Interviewer: A phenylalanine sits on a strand in the middle of this site, with glutamates nearby. Which protein is it?

Designer: A single-stranded DNA-binding protein from Eubacterium, possibly just one domain. Every structure and effect here is computed, and none is measured.

Interviewer: The target is: MLTNGVITHFEKLVGYRSKTYKAYFEKQDNSKNSKDGEKASHALFVAVPTLKELPFQNGDLIVIGKCSLKIDNTSEKAKSDSYRQLRNNCKVYTVSSVEPCLFGSKRMWHYELGCD

The starting minibinder is: GRRSRRARRALLRLVFNPTEGTQFRFEFLPPSLSREELDEVFASVAANSSLSSRSRSRLKFYHRQFIEAFFNQ

Co-folded model of the target and the binder:
Amino acid sequence: MLTNGVITHFEKLVGYRSKTYKAYFEKQDNSKNSKDGEKASHALFVAVPTLKELPFQNGDLIVIGKCSLKIDNTSEKAKSDSYRQLRNNCKVYTVSSVEPCLFGSKRMWHYELGCD
Amino acid sequence: GRRSRRARRALLRLVFNPTEGTQFRFEFLPPSLSREELDEVFASVAANSSLSSRSRSRLKFYHRQFIEAFFNQ
């Protein structure tokens, strides 16, 4: 299987409106690794197969699985309260790198996200 | 052979530099390699002790992509 589940992506610049994507994801264990390997690893690796551009940006939120909680943008207080509810009830990762890999064979096209 | 060695080198470059101008011609694998040869190429790259956790995850994803794209359909 190419993907191993779904993620819910909350797009920061449009009020954290959310959408689910089939993805390959893997939590990273950075507590033991090499002294001389790559630095700055992320808590979560995500690859999203796609044939088109997707709106992932740094600062967006990722929840593993299908998340039914929504950010309420009807006021600043509602937004803040719903954001806090999301973070209190789910493990929320923040996108810290976005690498669109839209070259070569279309069968291999994907986005790669590093999340913290 | 020579094709496996080229495939291993190209895959390693892609794993270390996925977005830096290095064009990996993903179609080099299925016409020229069997499934067993493909798995051996990925195992050879995975043995590289310099891979970070992120690069190892990327390598796992690429392996799944190649299998699904070229052998399981």

How do they meet?

Designer: The binder's fourth helix lies across the target's strands, including that phenylalanine, F45. Its second helix reaches the target's loop from F103 to S105. Replacements are always in the binder, and each mutant is made from the incumbent, the best design so far.

Interviewer: What does S52->L/F61->Y/Y62->G do?

Designer: It is predicted to weaken binding greatly, and no reliable pose emerges. Loop residue S52 had hydrogen-bonded to the target's E38. In the fourth helix, F61 lay against the target's L2, Y24, A47, P49 and H110, while Y62 grazed H110. Glycine may loosen that helix, but the causes cannot be separated.

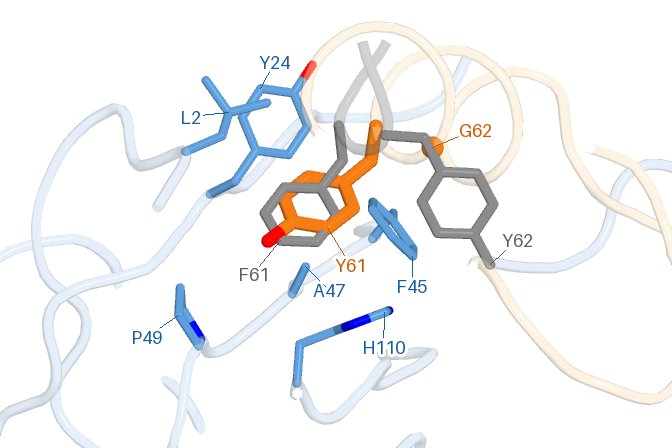
F61->Y/Y62->G near the target's Y24, A47 and H110, with old side chains gray, new ones orange and target residues blue. These views use one predicted model apiece and draw its polar contacts as dashes; the discussion ignores those that don't recur across predictions.

Interviewer: And Q23->A/F24->N/R64->K?

Designer: It comes out ahead in the prediction and becomes the incumbent. In the second helix, A23 keeps the contact with the target's F103 and N24 brushes G104, while the binder's E20 and E27 gain contacts on that same loop. K64, in the fourth helix, stays against the target's L2 and Y24 but loses arginine's hydrogen bond to the M1 backbone. A closer fit at the loop may explain the gain.

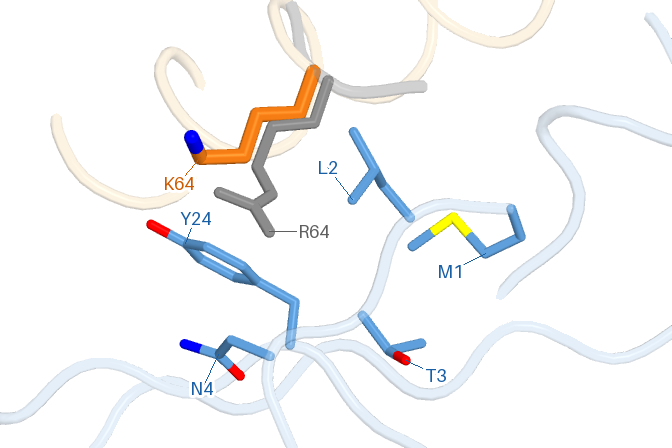
R64->K beside the target's M1, L2 and Y24.

Interviewer: What about S53->P/K60->R?

Designer: The pair is predicted to stabilize the complex and is carried forward. R60 preserves the salt bridge to the target's E26. P53 gives up serine's hydrogen bonds to the target's D29 and N33, so contacts do not explain the gain. Proline often suits the start of a helix, which may matter here.

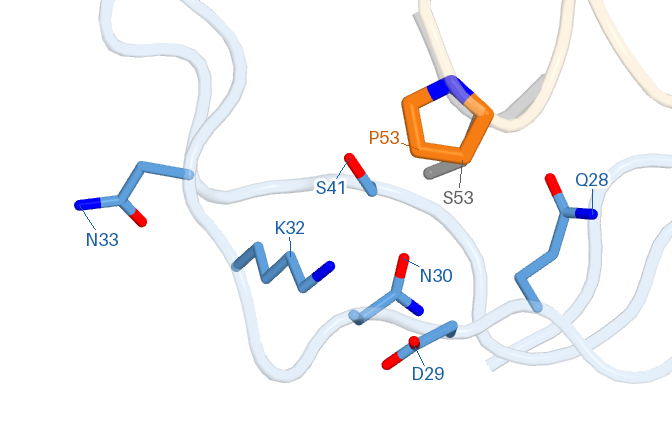
S53->P near the target's Q28, D29 and N33.

Interviewer: How does R54->W/F61->Y fare?

Designer: It falls far behind in the prediction. R54, early in the fourth helix, hydrogen-bonds to the target's H42 and S97 and pairs with E99 and E112. Tryptophan trades those bonds for contact with F45, L113 and G114, while Y61 retains phenylalanine's neighbors. Extra nonpolar contact seems a poor substitute for charge pairing.

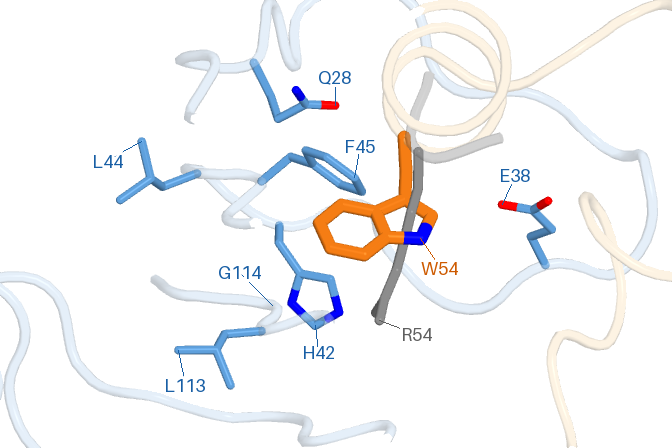
R54->W among the target's H42, F45, L113 and G114.

Interviewer: And R54->E/S57->R/Q65->E?

Designer: This is predicted to be very harmful, leaving no dependable pose. Glutamate at 54 would face the target's acidic E99 and E112. Arginine may crowd the spot where S57 bonded to the target's E26 and Q28, and glutamate adds charge where Q65 met its L2 and M108. Any of these could contribute.

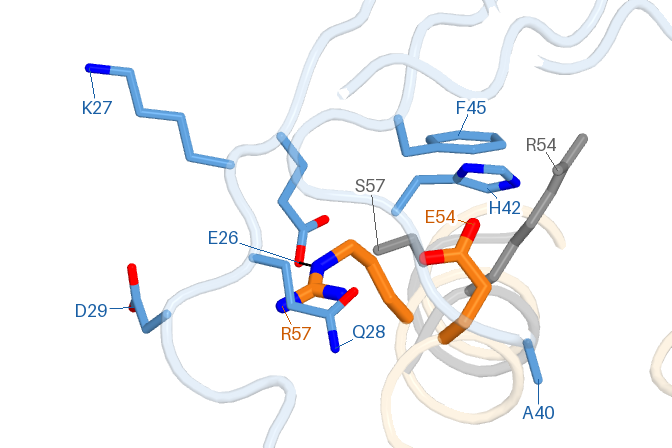
R54->E/S57->R near the target's E26, Q28, H42 and F45.

Interviewer: What happens with Q65->V/E68->Q?

Designer: The pair is predicted to be harmless, with no real gain, so the incumbent stays. Late in the fourth helix, V65 still touches the target's L2 and M108 without glutamine's hydrogen bond to the L2 backbone, suggesting that bond is dispensable. Position 68 only skims the target's M1 and L2 either way.

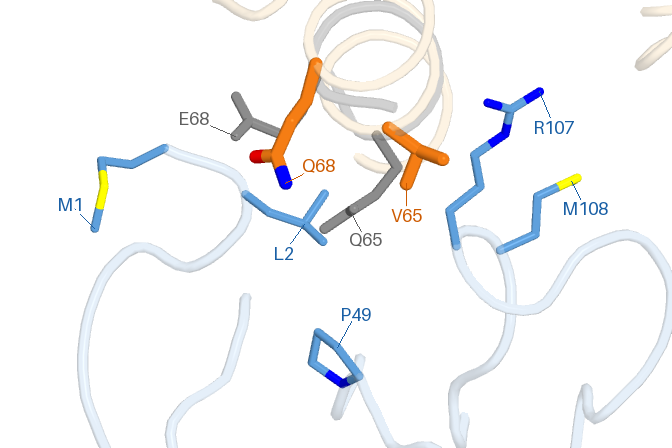
Q65->V/E68->Q near the target's M1, L2 and M108.

Interviewer: And E20->L/P53->E/R54->M?

Designer: It is predicted to destabilize the complex severely. The pose shifts, L20 loses the target's F103, and the backbone of E53 bonds to the target's N33. M54 lies against the target's H42 and F45 but cannot form arginine's salt bridges, a likely cost.

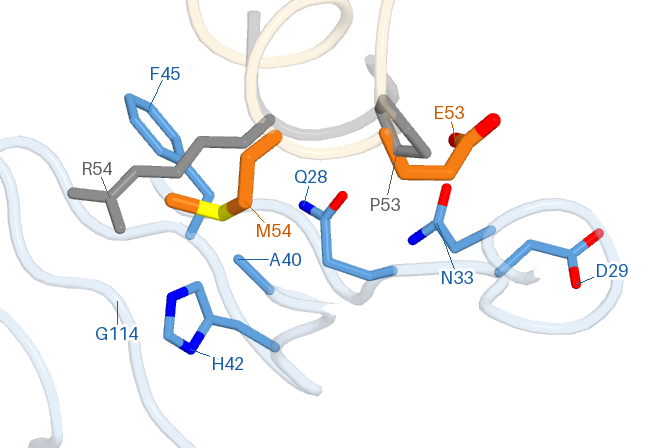
P53->E/R54->M near the target's N33, H42 and F45.

Interviewer: What of Q65->S/F66->Y/Q73->H?

Designer: It is predicted to strengthen binding and takes over as incumbent. S65 keeps the target's M108 but lets go of L2, Y66 rests against M108 as phenylalanine did, and H73, at the chain's end, has no lasting target contact. Nothing in these contacts accounts for the improvement.

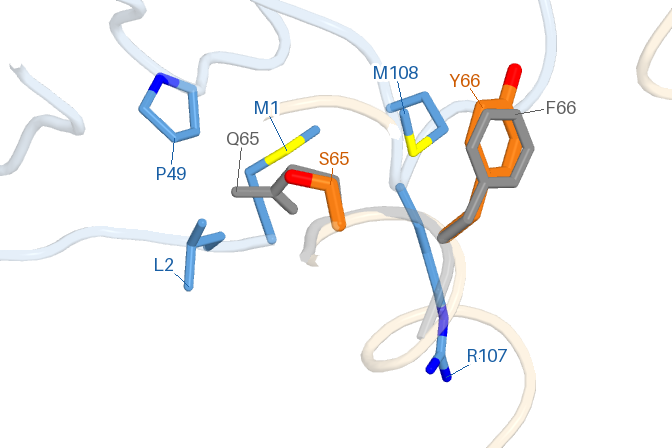
Q65->S/F66->Y beside the target's L2 and M108.

Interviewer: And R54->W/F61->Y on this incumbent?

Designer: Again it comes out far behind in the prediction. Y61 keeps the same neighbors, while W54 spreads over the target's H42, F45, L113 and G114 and forfeits the E112 salt bridge. The binder's E20 and A23 also leave the target's F103.

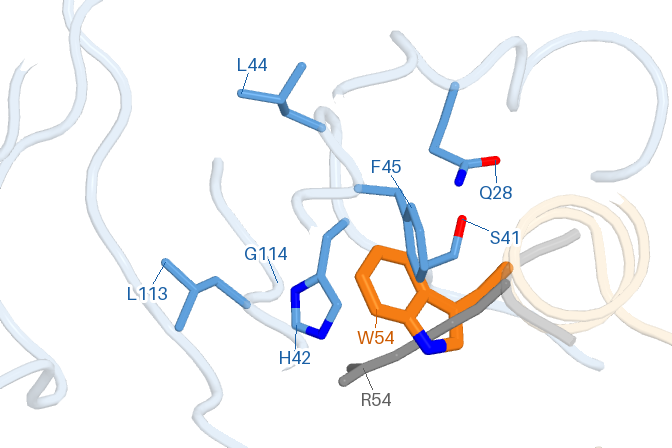
R54->W against the target's Q28, H42, F45 and L113.

Interviewer: How about F61->R/Y62->L/N72->Q?

Designer: It is predicted to weaken binding sharply, with no trustworthy pose. Arginine would put a charge into the largely nonpolar patch that F61 covers, a plausible cause. Y62 had only light contact with the target's M108 and H110, and N72, in the tail, had no stable contact.

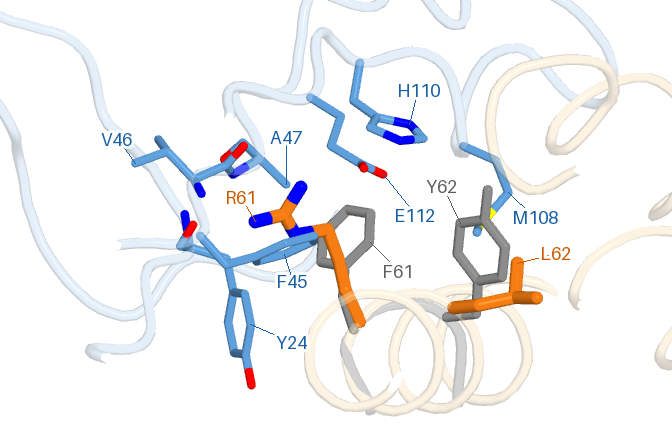
F61->R/Y62->L laid onto the earlier design's pose, near the target's Y24, F45, M108 and H110.

Interviewer: And E27->S/F61->Y?

Designer: The prediction puts it far behind. E27 lay along the target's G104 and S105 and bonded to the S105 backbone, whereas the shorter serine only brushes G104. Y61 keeps its contacts, though its hydroxyl may be awkward in that patch. Either replacement could be responsible.

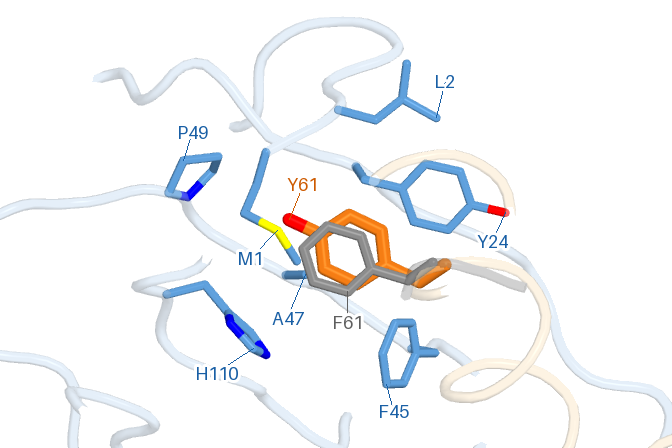
F61->Y among the target's L2, Y24, F45, A47 and H110.

Interviewer: What does Y62->L/Y66->F do?

Designer: It is predicted to be very harmful. Local contacts hardly change: L62 still grazes the target's M108 and H110, and F66 stays against M108. Yet the second helix loses contact with the target's F103 and G104. Perhaps the tyrosines help position the binder's helices.

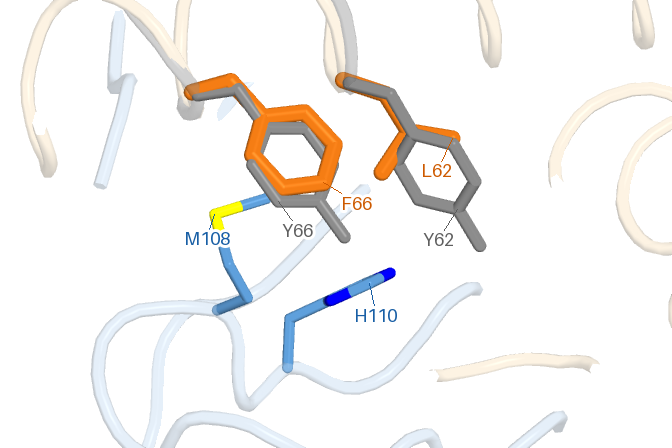
Y62->L/Y66->F beside the target's M108 and H110.

Interviewer: And E27->S/E36->R/R54->W?

Designer: This is predicted to destabilize the complex greatly. S27 loses hold of the target's loop, and W54 again lacks arginine's bonds to the target's H42, S97 and E112. Position 36, in the third helix, stays off the interface. Since F61 is intact, this loss does not need tyrosine at 61.

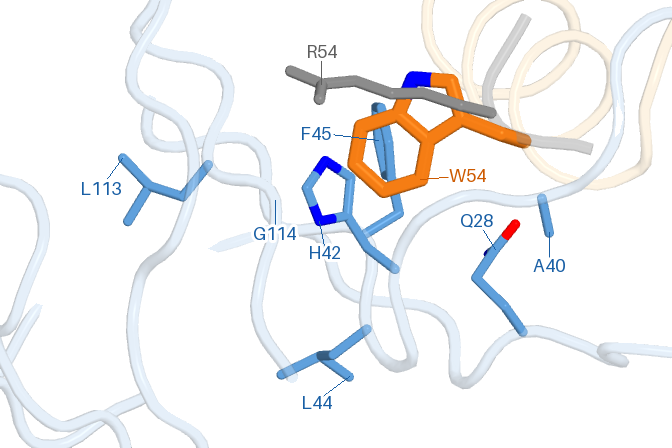
R54->W near the target's Q28, H42, F45 and G114.

Interviewer: What about F61->Y/S65->V/Y66->F?

Designer: It comes out behind in the prediction, though less drastically. Y61 loses the target's M1 and F45, V65 adds L2, and F66 keeps M108. The milder drop hints that Y62->L drove much of the earlier loss alongside Y66->F, although neither is isolated.

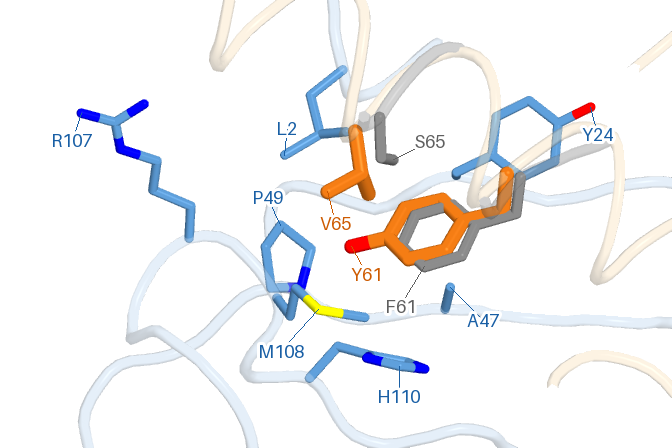
F61->Y/S65->V near the target's L2, Y24, A47 and M108.

Interviewer: And T19->S/R54->G/K64->L?

Designer: It is predicted to weaken binding greatly. The pose shifts, and G54, with no side chain, retains only a faint touch on the target's Q28. Loop position 19 stays marginal and L64 keeps the target's L2, so the missing arginine is the likeliest cause.

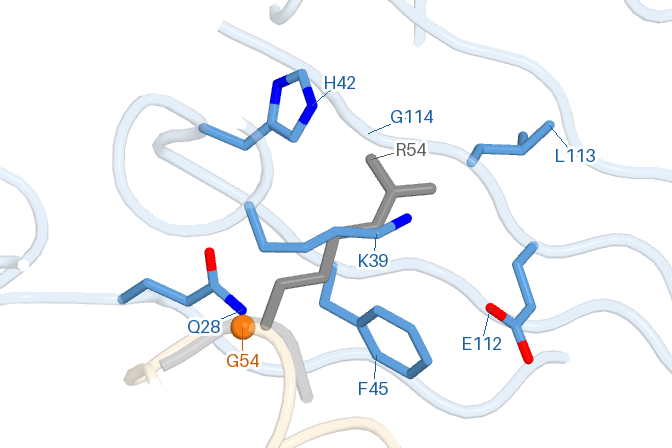
R54->G near the target's Q28, H42, F45 and E112.

Interviewer: How does E27->N/P53->K/R60->Y fare?

Designer: The prediction leaves it far behind. N27 keeps the target's G104 but loses S105, and K53 swaps a backbone bond to Q28 for contact with N30. Y60 turns to the target's L2 and Y24, abandoning the E26 salt bridge, and the binder's R54 loses its bridge to E112. Those lost polar links probably add up.

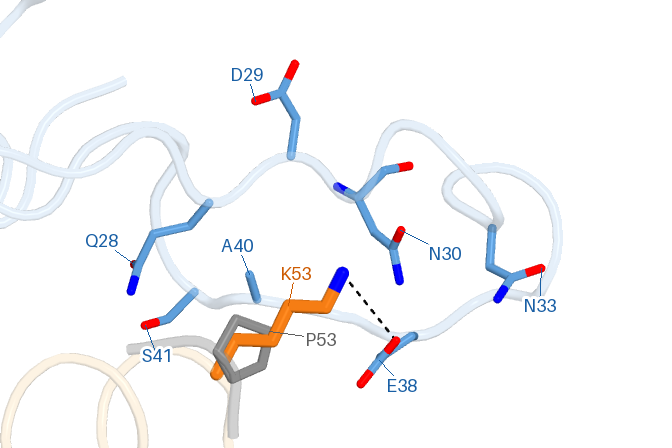
P53->K near the target's Q28, N30 and N33.

Interviewer: And K64->D/N72->Q?

Designer: The pair is predicted to be very harmful. D64 still touches the target's L2, Q72 stays clear, and the binder's E27 loses some contact with the target's S105. That explains little. Aspartate favors helices less than lysine and may be repelled by the target's glutamates.

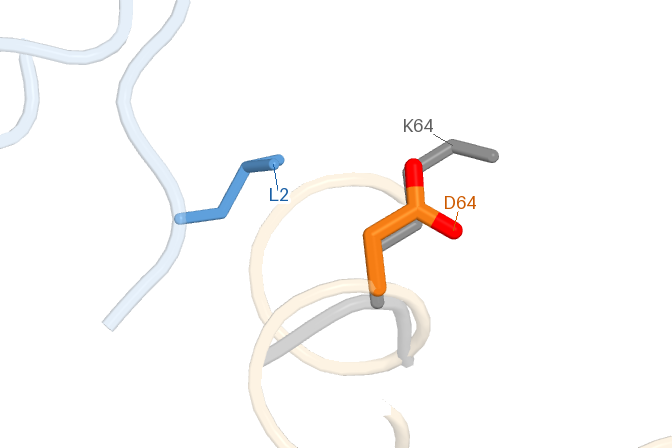
K64->D beside the target's L2.

Interviewer: Which design is best overall?

Designer: The one carrying Q23->A/F24->N/S53->P/K60->R/R64->K/Q65->S/F66->Y/Q73->H. It comes out far ahead of the start in the prediction, with a confidently modelled interface.

Its sequence is: GRRSRRARRALLRLVFNPTEGTANRFEFLPPSLSREELDEVFASVAANSSLSPRSRSRLRFYHKSYIEAFFNH

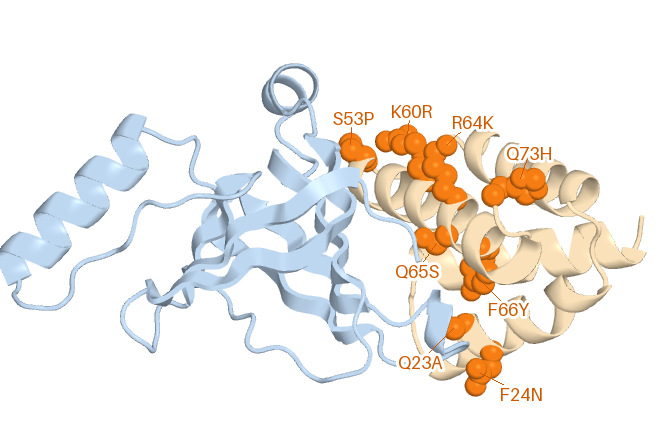
The final complex, with the target pale blue, the binder pale orange and side chains that differ from the start as orange spheres.

Interviewer: What does this target want from a binder?

Designer: The predictions favor a helix with positive charges facing the target's glutamates: R54 and R58 for E112, and R60 for E26. Small, polar S57 bonds to the target's E26 and Q28, while F61 covers the patch around its Y24, F45 and A47. Further along, S65 and Y66 meet the target's M108, and A69 meets R107. On the second helix, E20, A23 and E27 hold the target's loop from F103 to S105.

The predictions also favor keeping P53, Y62 and K64, and seem to allow some freedom at 65 and 68. They argue against uncharged or acidic side chains at 54, tyrosine or arginine at 61, shorter residues at 27, losing the ring at 62 and aspartate at 64. Every mutant combines replacements, so each of these preferences is an inference.